Nanobody design against L-fuculose phosphate aldolase

The target is L-fuculose phosphate aldolase from uncultured Agathobaculum sp.

Target sequence: MKEDDLIVFNAKGERIEGTLRESVDTVALQYIFNELPEVNAIIHTHQPYATAAGLIGDTFPAALTTLANVTLGAINVAPYCSAASLDMGVQSVKYLGGKRAVILKHHGVIAVGGNLKEALYAAIYMEEAAKAYLAAKAAGDVAIMTDEQTRDAVEIHRTYGQGH

Starting nanobody, numbered sequentially rather than by an antibody scheme: QVQLVESGGGLVQAGGSLRLSCAASGSTGPPNEMGWYRQAPGKQREVVATSERDGPKNYADSVKGRFTISRDNDKNTVDLQMNNLKPEDTADYYCRAIVSIGGIFFLSYWGQGTQVTVSS

Computed backbone of the complex, before any changes:
Amino acid sequence: MKEDDLIVFNAKGERIEGTLRESVDTVALQYIFNELPEVNAIIHTHQPYATAAGLIGDTFPAALTTLANVTLGAINVAPYCSAASLDMGVQSVKYLGGKRAVILKHHGVIAVGGNLKEALYAAIYMEEAAKAYLAAKAAGDVAIMTDEQTRDAVEIHRTYGQGH
Amino acid sequence: QVQLVESGGGLVQAGGSLRLSCAASGSTGPPNEMGWYRQAPGKQREVVATSERDGPKNYADSVKGRFTISRDNDKNTVDLQMNNLKPEDTADYYCRAIVSIGGIFFLSYWGQGTQVTVSS
Repeated sequence: MKEDDLIVFNAKGERIEGTLRESVDTVALQYIFNELPEVNAIIHTHQPYATAAGLIGDTFPAALTTLANVTLGAINVAPYCSAASLDMGVQSVKYLGGKRAVILKHHGVIAVGGNLKEALYAAIYMEEAAKAYLAAKAAGDVAIMTDEQTRDAVEIHRTYGQGH
Repeated sequence: QVQLVESGGGLVQAGGSLRLSCAASGSTGPPNEMGWYRQAPGKQREVVATSERDGPKNYADSVKGRFTISRDNDKNTVDLQMNNLKPEDTADYYCRAIVSIGGIFFLSYWGQGTQVTVSS
């Protein structure tokens, strides 16, 4: 979490007075909520490494179990859409593909979850996985998990993530 | 933490009316959006009507002209007036509130639902 985010929550000990301005992206995010009732948290970020992974391809592949665990597999990259448009919401729903995140080409990230923890983990661990992916990409060909390995990682995390 | 409590569901004959009400508590101000969704057995949950805090209202095509959503931002309530009810309106009806925190986190909360049954 960045220092600017802390300032918002640091002032939260003294609630931010009537002050959470709706961004122009609110229409897009409300569309996502309306289309995906199972989603109960959305985080929109401009995380640089995840965003960069979307500049070099149309998929951020599942190269690490930590990506597959928290985002539920490889991440799609939605085509460019205006930040002030409903189309951002439409493309996000289309390209989420049942995963917990989507990269918006030339823009940033939408992370989603059934609760805040899921969305937050998707955002945080996607950024860390992107650092490793980009470092490996700079060195050569990147080994990608098979679909079976990805499904195994998703299933194992779901079992442990539920706790007991 | 926003908590939502629905009321007003029940059994009504076709052509009748019901008014659903939902009260939100635990919000520091009026939620950014409140709305009503419904889910019939064996179907996906669908949006029925939504109302932004001081902005537009939206309705599913199947309920336009029959249902009216209204908000009271002072009481943090959202109501759904349902007129000319049809058997296909039979469903569990859920209240939803969407809040933004810091412009970065957008959270959705659900009520437990209230059953509406429309007999022919």

None of these binders has been made or tested, and all structures and binding effects are computed predictions.

1. What does S100→A/I101→P/G103→P do in the binder's CDR3? Result: Predicted binding is essentially unchanged. None of these positions touches the target steadily, before or after, and the loop appears to tolerate the stiffer prolines. The starting design remains the parent.

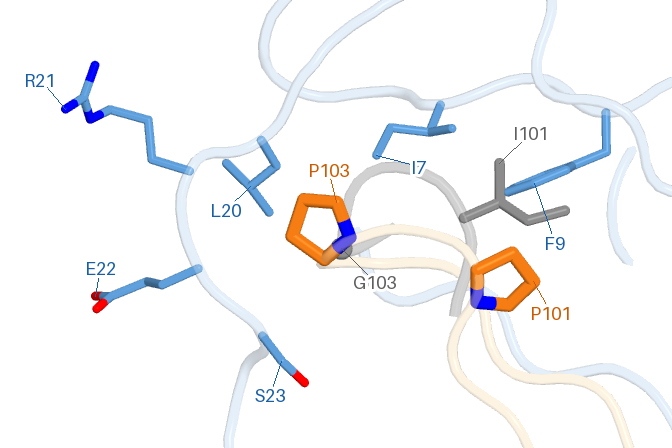
G103→P and I101→P near target R21, E22 and S23, with old side chains gray, new ones orange and target residues blue. Here and below, any dashes link polar atoms that lie close in one sampled model; some don't hold up in repeat predictions, and the text doesn't count them.

2. How does N32→S/I104→V/S108→T, in CDR1 and CDR3, compare? Result: The candidate ranks far worse and cannot be placed reliably on the target. In the parent, N32 hydrogen-bonds to target E22, while S108 lies against target F33 and hydrogen-bonds to target N40. Branched threonine might crowd that site, but the cause is unresolved.

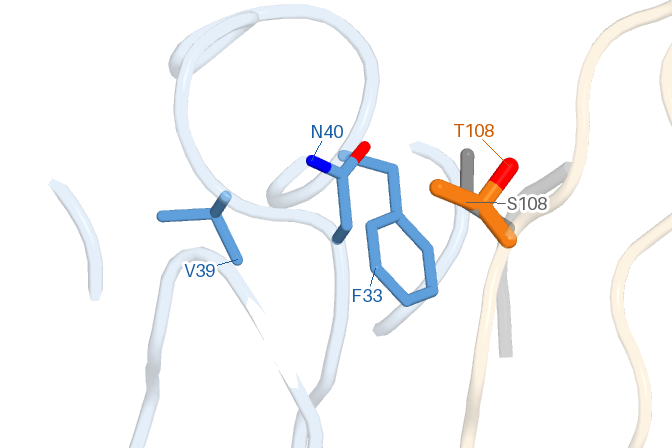
S108→T with target F33, V39 and N40.

3. What happens with N32→S/R96→G/S108→R? Result: Predicted affinity stays about level, and the parent is retained. S32 loses the bond to target E22, and CDR3 G96 loses those to the backbone of target F33 and V39. R108 now bonds to that backbone and to target L36 and P37, suggesting that one arginine substitutes for the other.

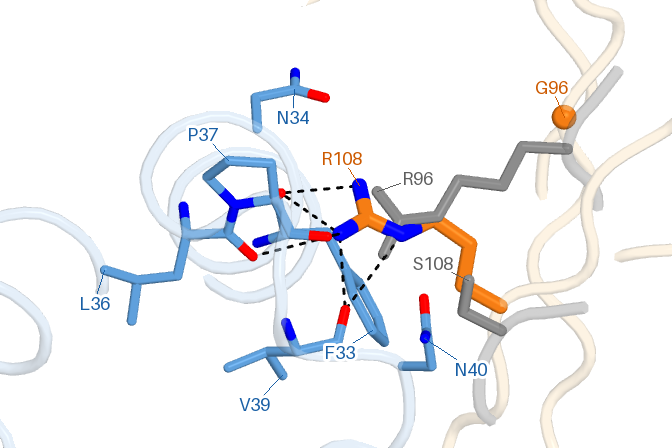
S108→R and R96→G with target F33, L36, P37 and V39.

4. What is the effect of E52→R/F105→L, in CDR2 and CDR3? Result: Predicted binding is stronger, and this candidate becomes the parent. R52 rests against target Q30, which glutamate only grazed, and L105 keeps the hydrophobic contacts with target I43 and L116. The pose shifts, and binder E33 gains a hydrogen bond to target N34. Either substitution could be responsible.

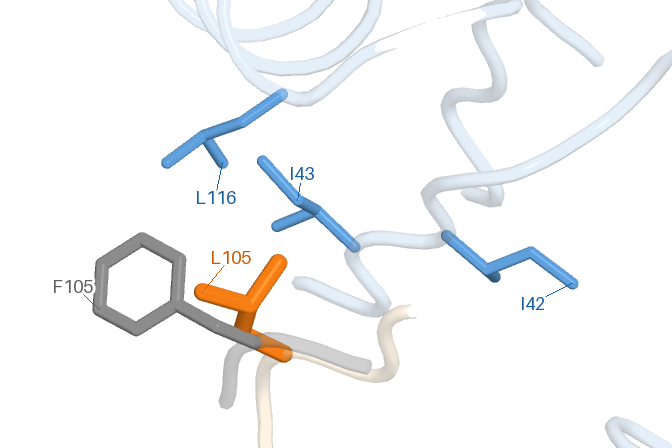
F105→L with target I42, I43 and L116, the old binder overlaid on the new pose.

5. Where does N32→Y/D54→S/F106→W rank? Result: It ranks worse than the parent. Y32 and CDR3 W106 both reach target T26, while CDR2 position 54 stays clear of the target. The binder shifts, R52 leaves target Q30, and E33 switches its hydrogen bond from target N34 to Q30. These losses may outweigh the gains.

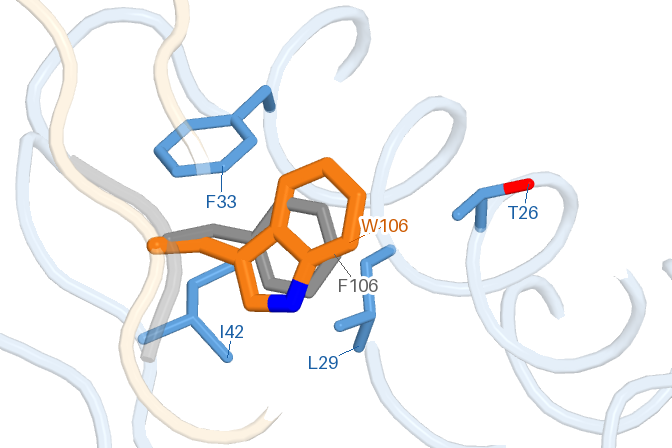
F106→W with target T26, L29 and F33, the old binder overlaid on the new pose.

6. What does T28→V/I104→V change? Result: Predicted affinity is much the same, so the parent stays. The pose moves and CDR1 position 28 loses contact with target K2. V104 keeps the backbone hydrogen bond to target H44, which needs no particular side chain.

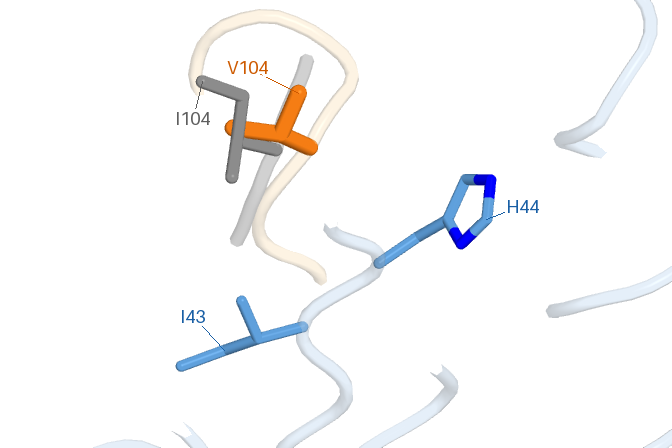
I104→V with target I43 and H44.

7. How does R53→S/I104→T/F106→W fare? Result: Predicted affinity increases, making this the new parent. CDR2 position 53 has no steady contact either way, and T104 still pairs with the target H44 backbone. The larger W106 ring keeps target L29 and F33 and adds T26. That extra surface may help, although it did not ensure a gain in candidate 5.

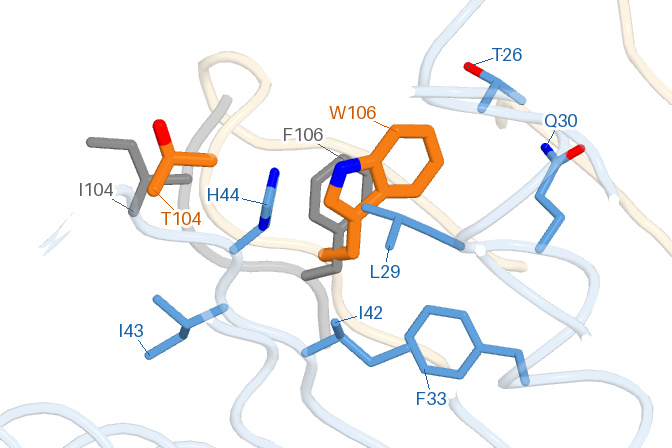
F106→W and I104→T with target T26, L29, F33 and H44.

8. What follows from E33→D/R52→W/S108→L? Result: Predicted binding is much weaker. The shorter CDR1 D33 bonds to target Q30 instead of N34, W52 covers target V27 and Q30, and L108 gives up serine's side-chain bond to target N40. The pose shifts and framework Y37 loses its packing against target N34 and P37, so the added bulk may disturb the fit.

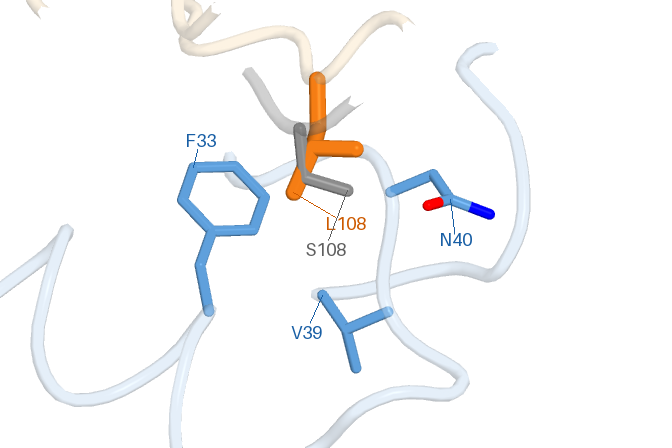
S108→L with target F33, V39 and N40.

9. And N32→Y/P56→I? Result: This pair is expected to reduce affinity. Binder position 32 trades a backbone hydrogen bond with target Q30 for packing against target T26. CDR2 position 56 stays out of contact, making the tyrosine the likelier cause.

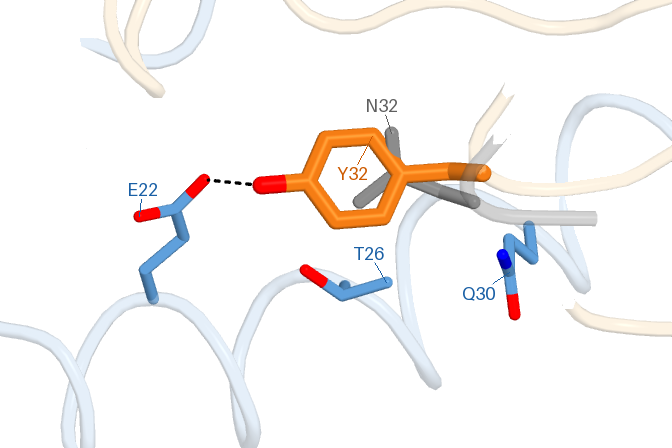
N32→Y with target E22, T26 and Q30.

10. What does P30→N/N32→Y/E33→S do within CDR1? Result: The candidate ranks about level with the parent, which is kept. Binder N30 makes no steady contact. Y32 both packs against and hydrogen-bonds to target T26, and S33 bonds to target Q30. These gains may offset losing the E33 bond to target N34 and the R52 contact with target Q30.

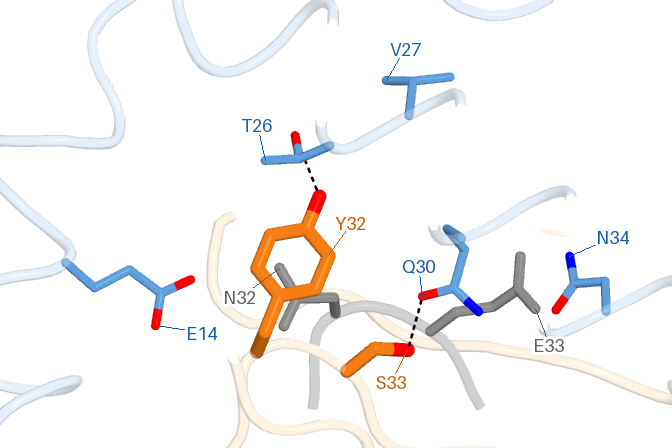
N32→Y and E33→S with target T26, Q30 and N34.

11. How does CDR3 respond to R96→N/T104→N/L105→P? Result: The candidate ranks far worse, with no dependable binding pose. Asparagine is probably too short for R96's bonds to the target backbone, and no other arginine steps in. Proline may also distort the stretch where T104 pairs with target H44 and L105 meets target I43 and L116.

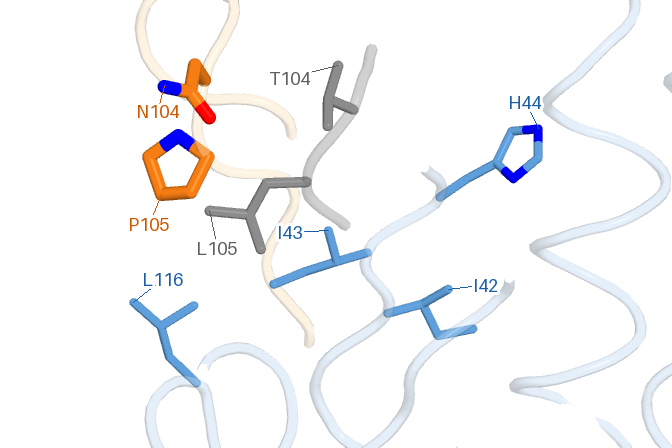
T104→N and L105→P overlaid on the parent's pose, with target I43, H44 and L116.

12. What comes of E33→L/R52→N/L107→G? Result: Predicted affinity decreases sharply. L33 cannot hydrogen-bond to target N34 through its side chain, and CDR3 G107 has none to pack against target A41. N52 bonds to target Q30, but binder N32 loses its bond there. Both polar and hydrophobic losses plausibly contribute.

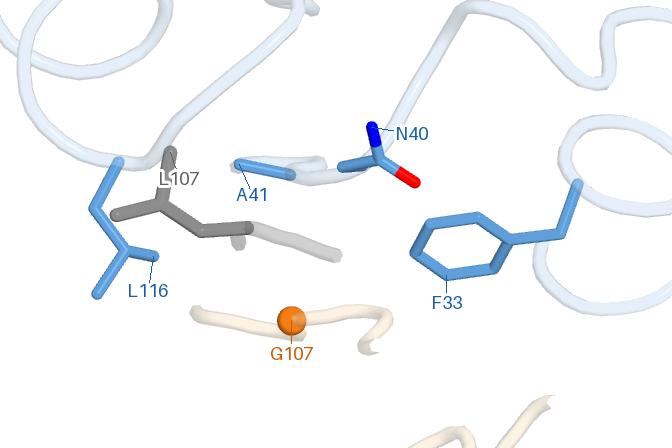
L107→G with target F33, N40, A41 and L116.

13. How does R52→L/R96→S/L107→F compare? Result: Predicted binding is far weaker. The pose shifts, L52 moves to target S23 and T26, and F107 touches target L116 as well as A41. S96 loses arginine's bonds to the target backbone, and binder E33 releases target N34. The new packing seems a poor replacement for these anchors.

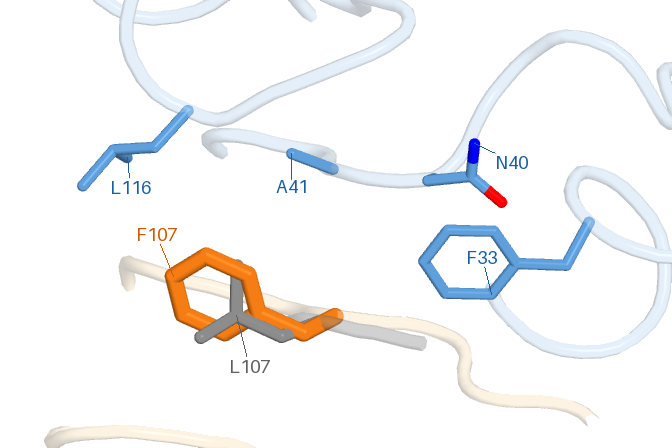
L107→F with target F33, A41 and L116.

14. What about E33→K/T50→Y/L107→F? Result: This is expected to reduce affinity greatly, and the pose is uncertain. K33 reverses the charge of the residue that bonded to target N34. CDR2 Y50 adds a ring where threonine just brushed target N34, and F107 adds bulk beside target A41. Any of these could upset the fit.

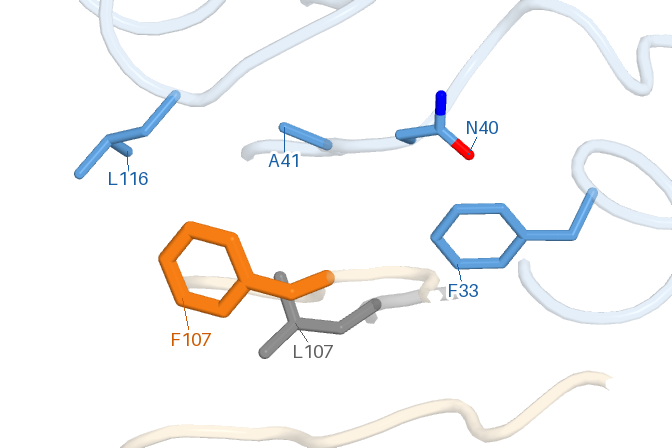
L107→F with target N40, A41 and L116.

15. What does N32→Y/D54→S do to the current parent? Result: It ranks much worse. Y32 again exchanges the backbone bond with target Q30 for packing on target T26, and binder E33 turns from target N34 to Q30. S54 loses a faint contact with target S23. These modest changes do not fully explain so large a drop.

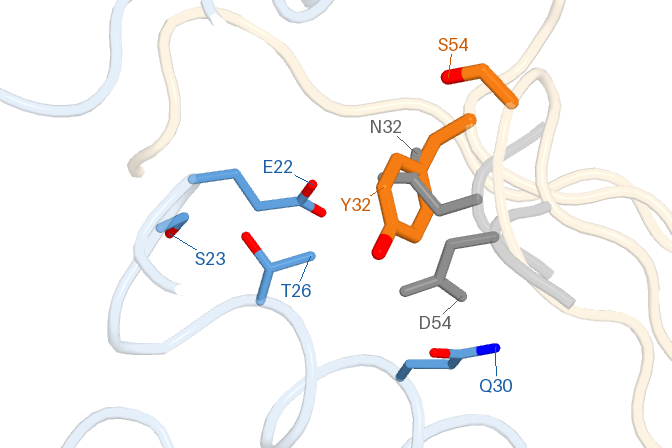
N32→Y and D54→S with target S23, T26 and Q30.

16. What is the outcome of S53→R/P56→I/S108→A? Result: The combination is expected to enhance affinity and becomes the parent. The restored R53 now forms a salt bridge with target E22, despite the like charge of target R15 nearby. I56 makes no steady contact. A108 loses serine's side-chain bond but packs against target F33 and N40, while binder R96 gains bonds to target N40 and the P37 backbone. The salt bridge and the richer R96 network may both help.

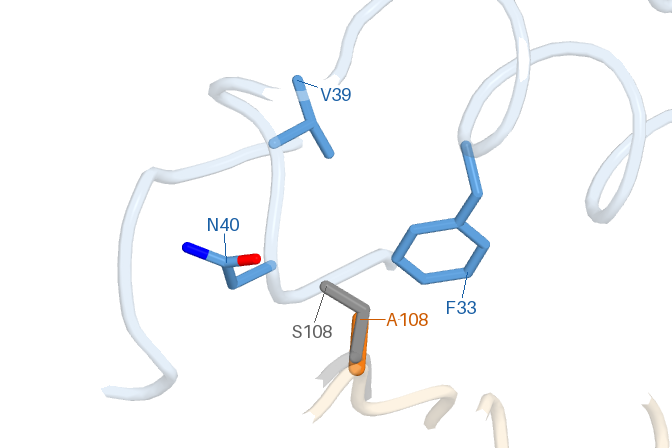
S108→A with target F33, V39 and N40.

17. How does P30→N/I98→T fare? Result: Predicted affinity decreases. Binder position 30 remains out of contact. CDR3 T98 still touches target F33 and adds a hydrogen bond to target Q30, but binder R52 loses its hold on Q30. A polar residue may suit the aromatic F33 less well than isoleucine does.

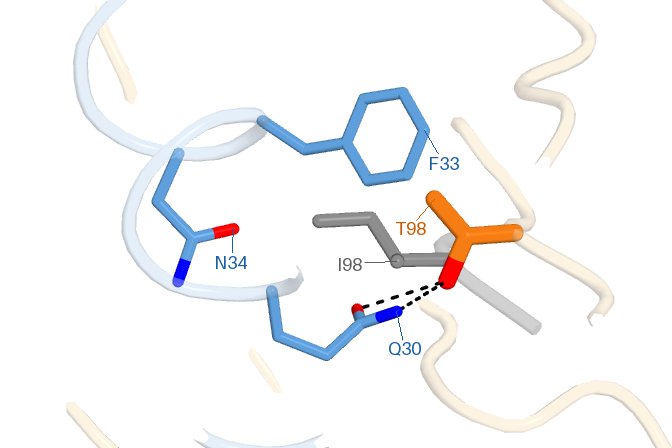
I98→T with target Q30, F33 and N34.

18. What does N32→L/R53→S/G103→D bring? Result: Predicted binding is much weaker. L32 makes a backbone bond to target Q30 and D103 grazes target H44, but the salt bridge to target E22 disappears. As the pose shifts, binder Y37, R45 and W106 lose packing against target N34, P37 and T26, respectively. S53 served in an earlier parent, so it is unlikely to explain everything.

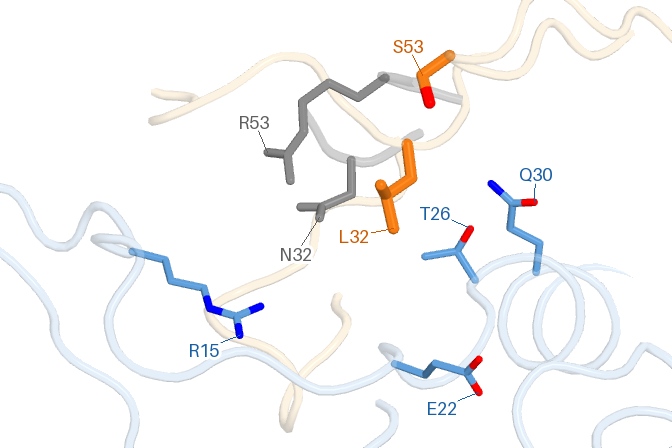
R53→S and N32→L with target R15, E22 and Q30.

The best design is candidate 16, which ranks far better than the start and has a confidently predicted interface. It carries E52→R/P56→I/I104→T/F105→L/F106→W/S108→A, with the original R53 restored.

Its sequence: QVQLVESGGGLVQAGGSLRLSCAASGSTGPPNEMGWYRQAPGKQREVVATSRRDGIKNYADSVKGRFTISRDNDKNTVDLQMNNLKPEDTADYYCRAIVSIGGTLWLAYWGQGTQVTVSS

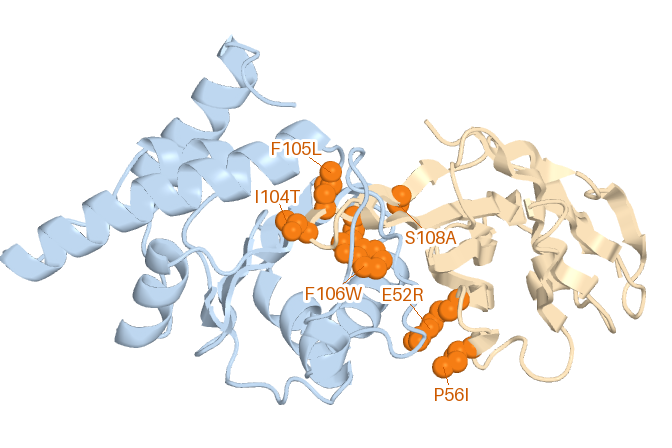
The final complex, with the target pale blue, the binder pale orange and side chains that differ from the start as orange spheres.

What does this target want from a binder? The predictions favor a CDR3 whose backbone at 104, 106 and 108 pairs with target H44, I42 and N40. Hydrophobic side chains support it: I98 against target F33, L105 against target I43 and L116, W106 across target T26, L29 and F33, and L107 against target A41 and L116. A small residue suits 108 when binder R96 supplies the bonds to the target backbone around F33 to V39.

Around this core, the predictions favor long polar side chains: binder E33 for target N34, R52 for target Q30 and R53 for target E22. Framework Y37, R45 and W110 cover target P37.

They disfavor removing R96 without a replacement arginine, proline at binder 105, glycine or phenylalanine at 107, threonine or leucine at 108, and usually tyrosine at 32. Because every candidate combines substitutions, these single-position preferences remain inferences.